# Shaping a minibinder for a DUF222 domain-containing protein

The surface this binder covers is mostly helical, with a hydrophobic patch of leucine, alanine and methionine bordered by charged and polar side chains. It belongs to a DUF222 domain-containing protein from the Terrabacteria group.

Target sequence: MLSRPTTAQILEDCRRELSEVVAPALSDEAAAVSLAMLDEVLRNCAVRASHEIAWMMEEIDSMTAYAAEVAETVEDDTAISTALATHRASLADSLHLDDVCISYSTAGHCLAEALGTARVGGSTDLLRRGRALLAERMEREDEIKGDWGFVGRG

Starting binder: DDIEKKKEKALKLLKKLVQSKMASGGNSKELKILIKNAQFKLKNDPGEEDIDILILQIFFFQDE

The 64-residue binder lays its second helix against target M138, D142 and K145, while its third runs from target S105 past L115 to R119 and R131. All structures and binding effects described here are computed predictions, not laboratory measurements. Each candidate is made from the running best and compared with it.

## K43E+E64Q

Problem: What happens when binder K43 reverses its charge and terminal E64 becomes an amide?

Solution: The predicted loss is large, so the starting design stays. Position 43 only grazes the target either way, while Q64 largely gives up packing against target R131. Elsewhere, binder D50 loses its salt bridge to target R137, and I53 loses target L111 and R137, suggesting that helix 3 shifts.

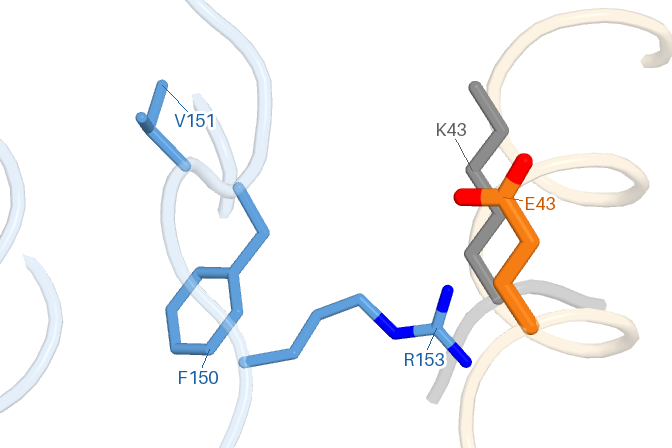
K43E, with the old side chain gray, the new one orange, and target F150, V151 and R153 blue. The close-ups each come from a single predicted structure, whose polar contacts are dashed; the text counts only contacts that most of the models share.

## Q57H

Problem: How does histidine compare with glutamine at binder position 57, in helix 3?

Solution: It is expected to enhance affinity, and Q57H enters the running best. Glutamine rests against target L134 alone, whereas histidine also reaches M138, so the flat ring plausibly covers this hydrophobic pair better. Binder K41 also gains packing against target E141.

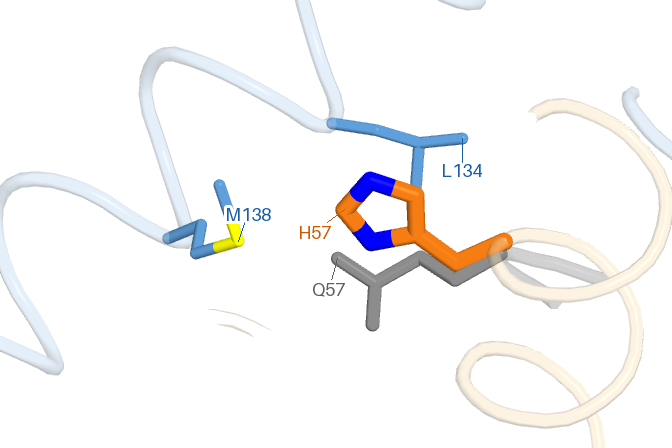
Q57H beside target L134 and M138.

## I33M+D50E

Problem: What do longer side chains at binder positions 33 and 50 bring?

Solution: A predicted gain, and both mutations carry forward. In helix 2, M33 retains target M138 and D142 and adds E139. In helix 3, D50 only skims target R137 in the running best, but E50 forms a salt bridge with it, despite approaching the like-charged target E141. Extra reach may help at either site.

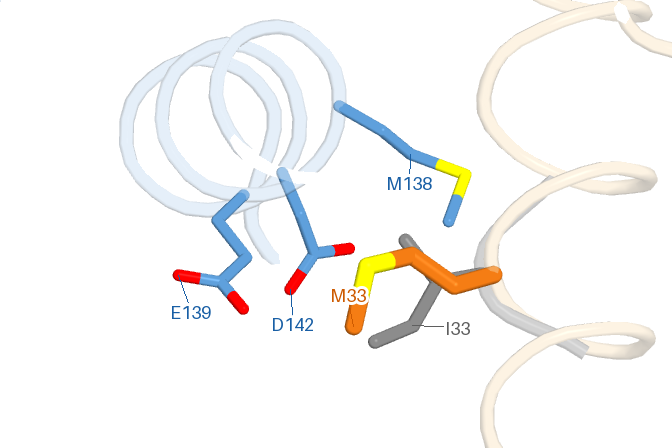
I33M with target M138, E139 and D142.

## M33V+F60R+D63T

Problem: How does the binder fare with valine at 33, arginine at 60 and threonine at 63?

Solution: It scores far below the running best. No reliable pose emerges, so the new contacts are unknown. Binder F60 had nestled among target L115, R119, L127, R131 and L134, and D63 had paired with R119. Adding a positive charge near two arginines while removing an acid is plausibly unfavorable, and shortening M33 may contribute.

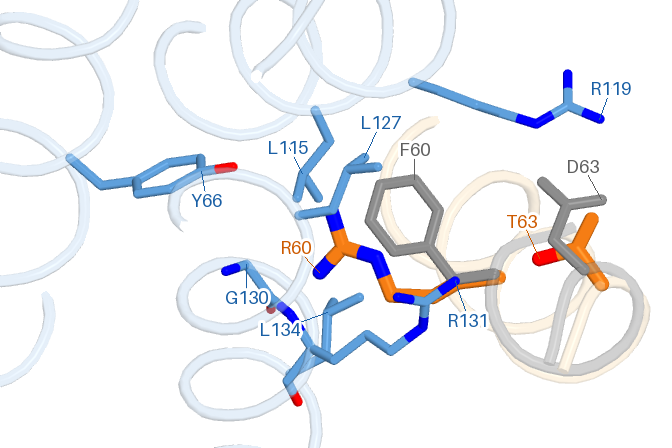
F60R and D63T, laid onto the earlier pose, near target L115, R119, L127, R131 and L134.

## L56Q+F60L

Problem: What if helix 3 takes a polar glutamine at 56 and a smaller hydrophobic residue at 60?

Solution: The predicted effect is strongly negative, and the pair is dropped. The binder cannot be placed with confidence. Both original residues touch target L115, so changing them together may leave that patch poorly covered, although neither can be blamed alone.

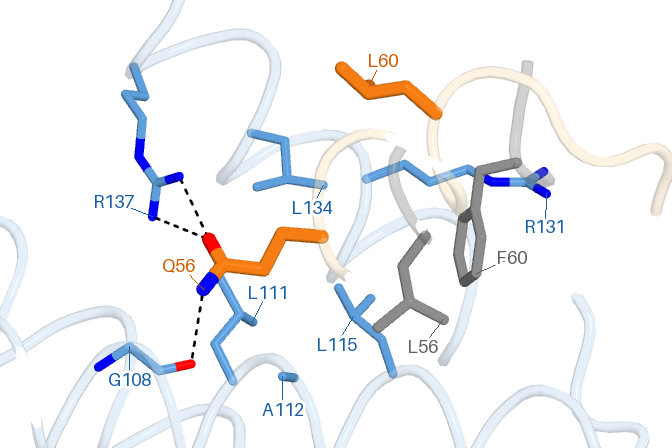
L56Q and F60L near target A112, L115, R131 and L134.

## L56Q+F59K

Problem: And what if L56Q comes with lysine at binder position 59 instead?

Solution: Predicted affinity is about unchanged, and the running best stays. Q56 keeps target L115 and G116 but loses A112. K59 lies against target R119 as phenylalanine did, despite their shared positive charge. Glutamine at 56 is therefore tolerable in this combination.

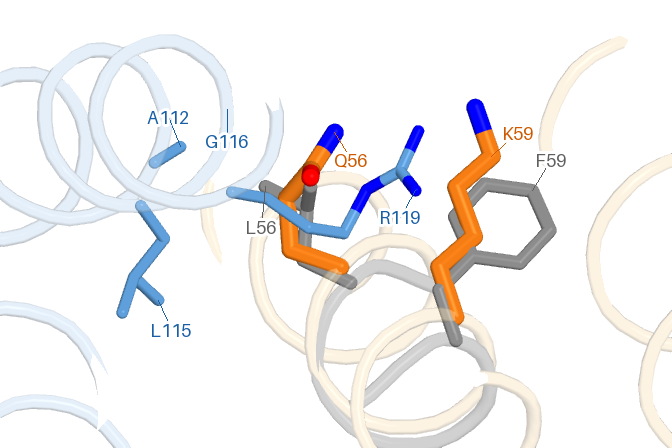
L56Q and F59K with target A112, L115, G116 and R119.

## E49S+D63W

Problem: What follows from replacing acids at opposite ends of helix 3 with serine and tryptophan?

Solution: This candidate is expected to be a weaker binder and is set aside. Binder E49 hydrogen-bonds to target S105 and lies across S105, G108 and H109, whereas serine keeps only H109. W63 reaches target T124, L127 and R128 but forfeits the R119 salt bridge. The added packing apparently fails to repay these losses.

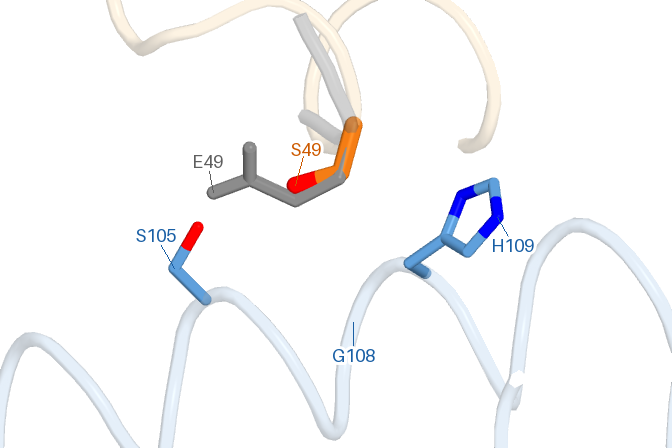
E49S beside target S105, G108 and H109.

## K41R+E49S+L56M

Problem: How does E49S fare alongside two conservative binder mutations?

Solution: The trio brings a large predicted loss and is discarded. R41 preserves the salt bridge to target E141 but loses its packing there. S49 hydrogen-bonds to the backbone of target S105 and still touches G108 and H109. M56 retains target L115 but loses A112 and G116. Several small packing losses may be adding up.

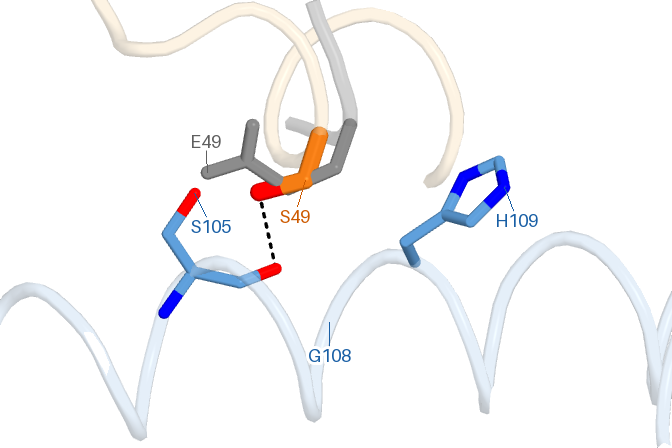
E49S facing target S105, G108 and H109.

## F40I+K43L+E49D

Problem: What comes of two aliphatic residues in helix 2 and a shorter acid at binder position 49?

Solution: They are expected to reduce affinity sharply, so none is kept. I40 trades target W148 for G149, and L43 makes no lasting contact. D49 hydrogen-bonds to target H109 but leaves S105 and G108, hinting that charge alone cannot substitute for glutamate's reach.

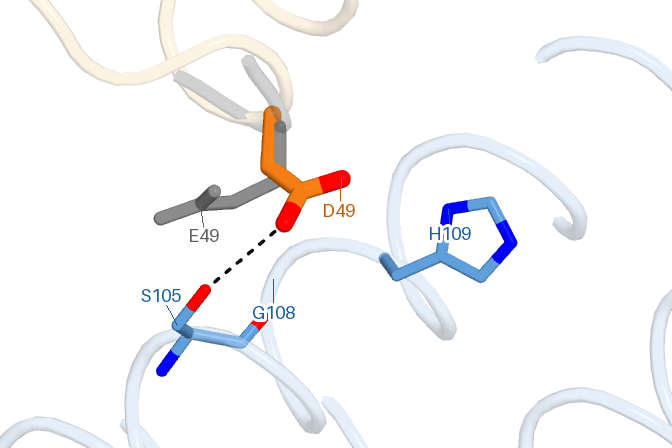
E49D with target S105, G108 and H109.

## K36R+F40L+I53V

Problem: Do three binder mutations that preserve charge or hydrophobicity change the prediction?

Solution: Yes, the candidate scores below the running best, which stays. R36 forms salt bridges with target D142 and D147, and L40 swaps target W148 for G149. The smaller V53 loses target G108 and R137, and binder E50 loses its bridge to R137. The new charge pairs seem insufficient to compensate.

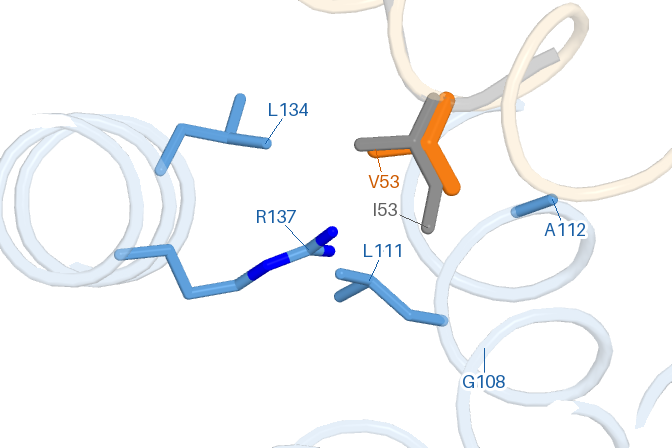
I53V among target G108, L111, A112, L134 and R137.

## E49L+I53V+F59E

Problem: What happens when I53V comes with leucine at binder position 49 and glutamate at 59?

Solution: A much weaker binder is expected, and nothing carries forward. E59 gains a salt bridge to target R119. L49 keeps glutamate's packing partners but cannot form its hydrogen bond to target S105, while V53 scarcely reaches the target. Those losses plausibly loosen the start of helix 3.

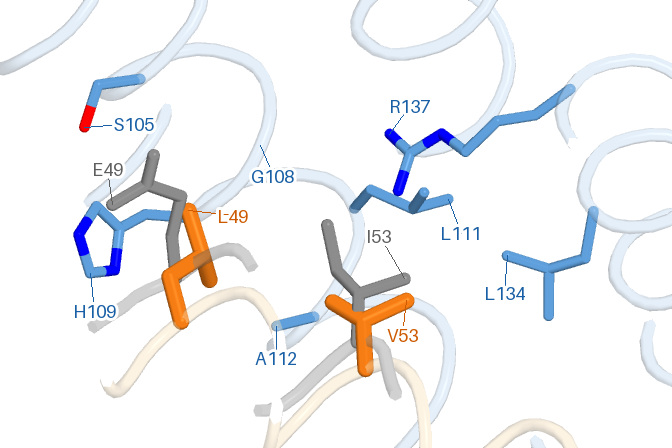
E49L and I53V near target S105, H109, A112 and R137.

## F40M+E49V+I53V

Problem: How does the binder respond to methionine at 40 and valines at 49 and 53?

Solution: The predicted loss is large, leaving the running best in place. There is no dependable pose to interpret. Valine cannot reproduce the side-chain hydrogen bond to target S105, and both valines shorten contacting residues, but each mutation's share is unknown.

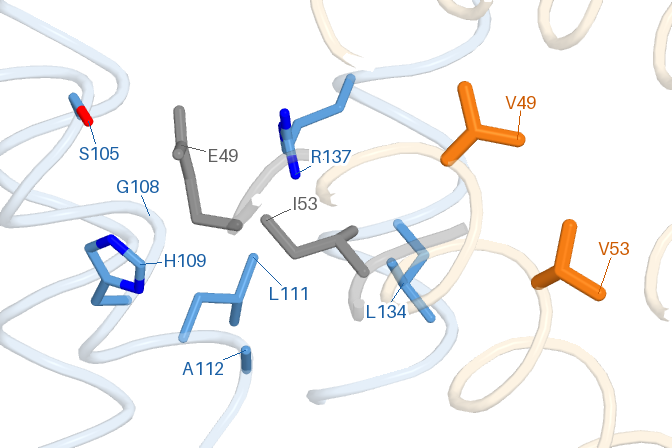
I53V and E49V, laid onto the earlier pose, near target S105, H109, A112 and R137.

## F40L+E64L

Problem: What is the effect of leucine at both binder positions 40 and 64?

Solution: The predicted effect is strongly negative, and neither is adopted. The binder's placement is uncertain. F40 had leaned on target K145 and W148, and E64 had formed a salt bridge with target R131. Removing the ring and the acid may weaken two separate parts of the interface.

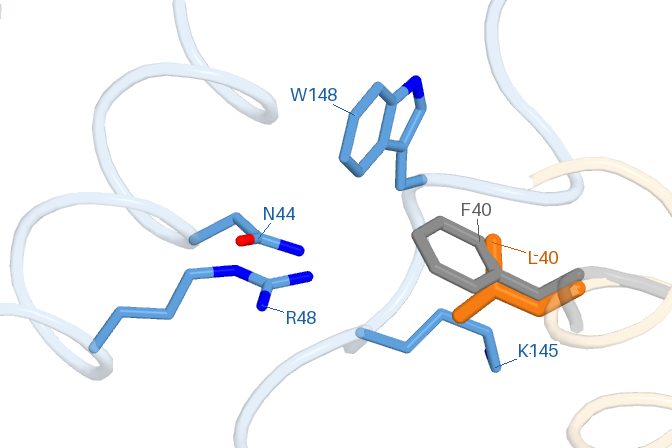
F40L, laid onto the earlier pose, with target N44, R48, K145 and W148.

## L34V

Problem: Does trimming binder L34, in helix 2, to valine matter?

Solution: It is expected to reduce affinity, so leucine stays. Both residues touch target M138, so the local contact does not explain the result. Elsewhere, binder I53, F60 and E64 lose packing against target R137, R119 and R131, respectively, although binder E30 gains a bridge to R131. The whole binder may sit differently.

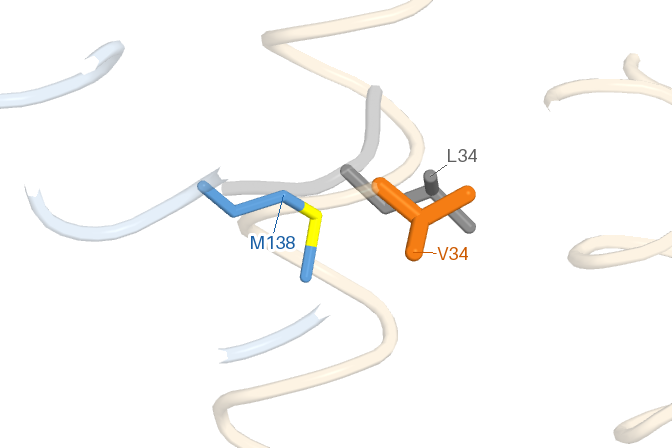
L34V next to target M138.

## M33R+L34M+H57L

Problem: What if three binder residues surrounding target M138 change together?

Solution: The candidate scores below the running best and is dropped. R33 gains a salt bridge to target D142 but loses E139, and M34 retains target M138. L57 only brushes target L134 and M138, where histidine made steady contact. Greater hydrophobicity may count for little without the shape to fit.

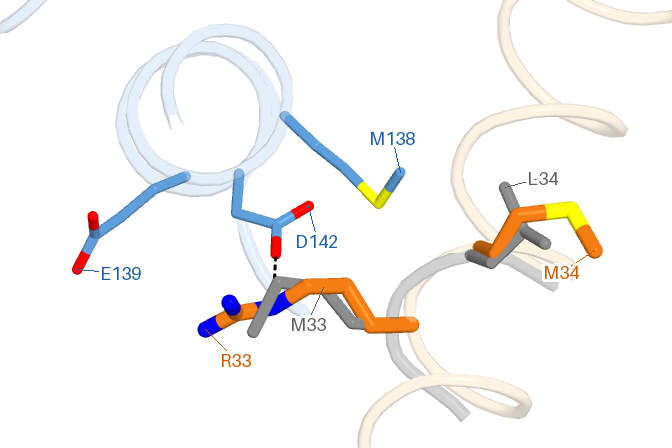
M33R and L34M with target M138, E139 and D142.

## F40Y+F59K+F60L

Problem: What results when three binder phenylalanines become tyrosine, lysine and leucine?

Solution: A stronger binder is expected, and it becomes the running best. Y40 hydrogen-bonds to target N44 and R48 and rests against K145, G149 and V151. K59 stays against target R119. L60 packs only against target R119, losing most of phenylalanine's contacts, and makes a backbone hydrogen bond to R131. The tyrosine hydroxyl is a plausible source of the gain, but no candidate isolates it.

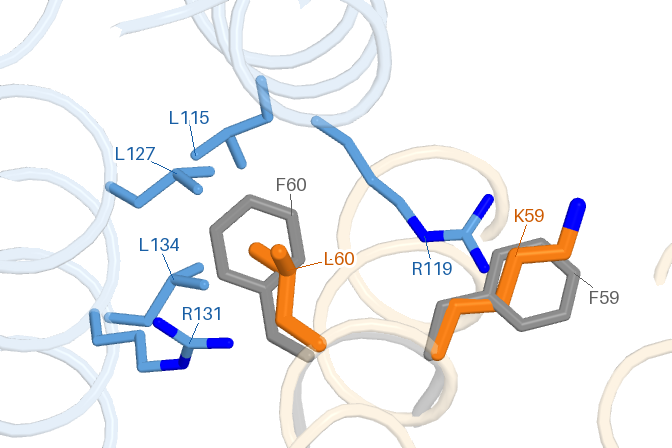
F60L and F59K with target L115, R119, L127, R131 and L134.

## What this target wants from a binder

The overall best carries I33M+F40Y+D50E+Q57H+F59K+F60L. It scores far above the start, with a confidently predicted interface.

Final binder: DDIEKKKEKALKLLKKLVQSKMASGGNSKELKMLIKNAQYKLKNDPGEEEIDILILHIKLFQDE

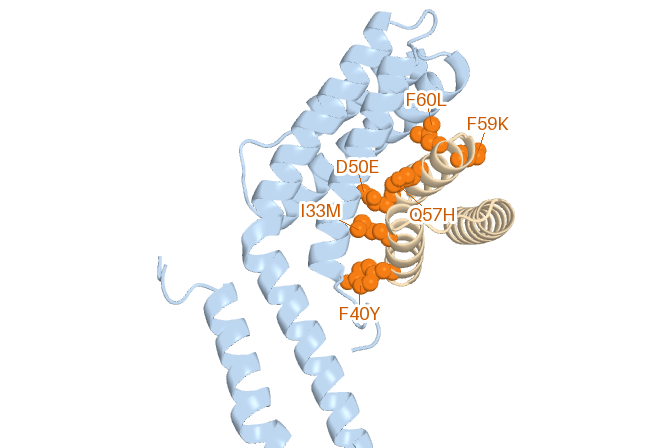
The final complex, with the target pale blue, the binder pale orange and side chains that differ from the start as orange spheres.

On binder helix 2, the predictions favor methionine at 33 and leucine at 34 around target M138, with K41 paired to target E141. At 40 they favor an aromatic ring, with tyrosine adding hydrogen bonds.

On helix 3, they favor glutamates at 49 and 50 to reach target S105 and R137, isoleucine at 53 against target L111 and A112, and histidine at 57 across target L134 and M138. Leucine at 56 covers target L115, and acids at 63 and 64 complement target R119 and R131. Lysine at 59 and leucine at 60 are accommodated in the final combination.

The predictions discourage shortening binder residues 34 or 53, replacing the acids at 49, 63 or 64, putting arginine at 60, or combining L56Q with F60L. Only Q57H and L34V are tested alone, so the remaining preferences are inferred from combinations and modelled contacts.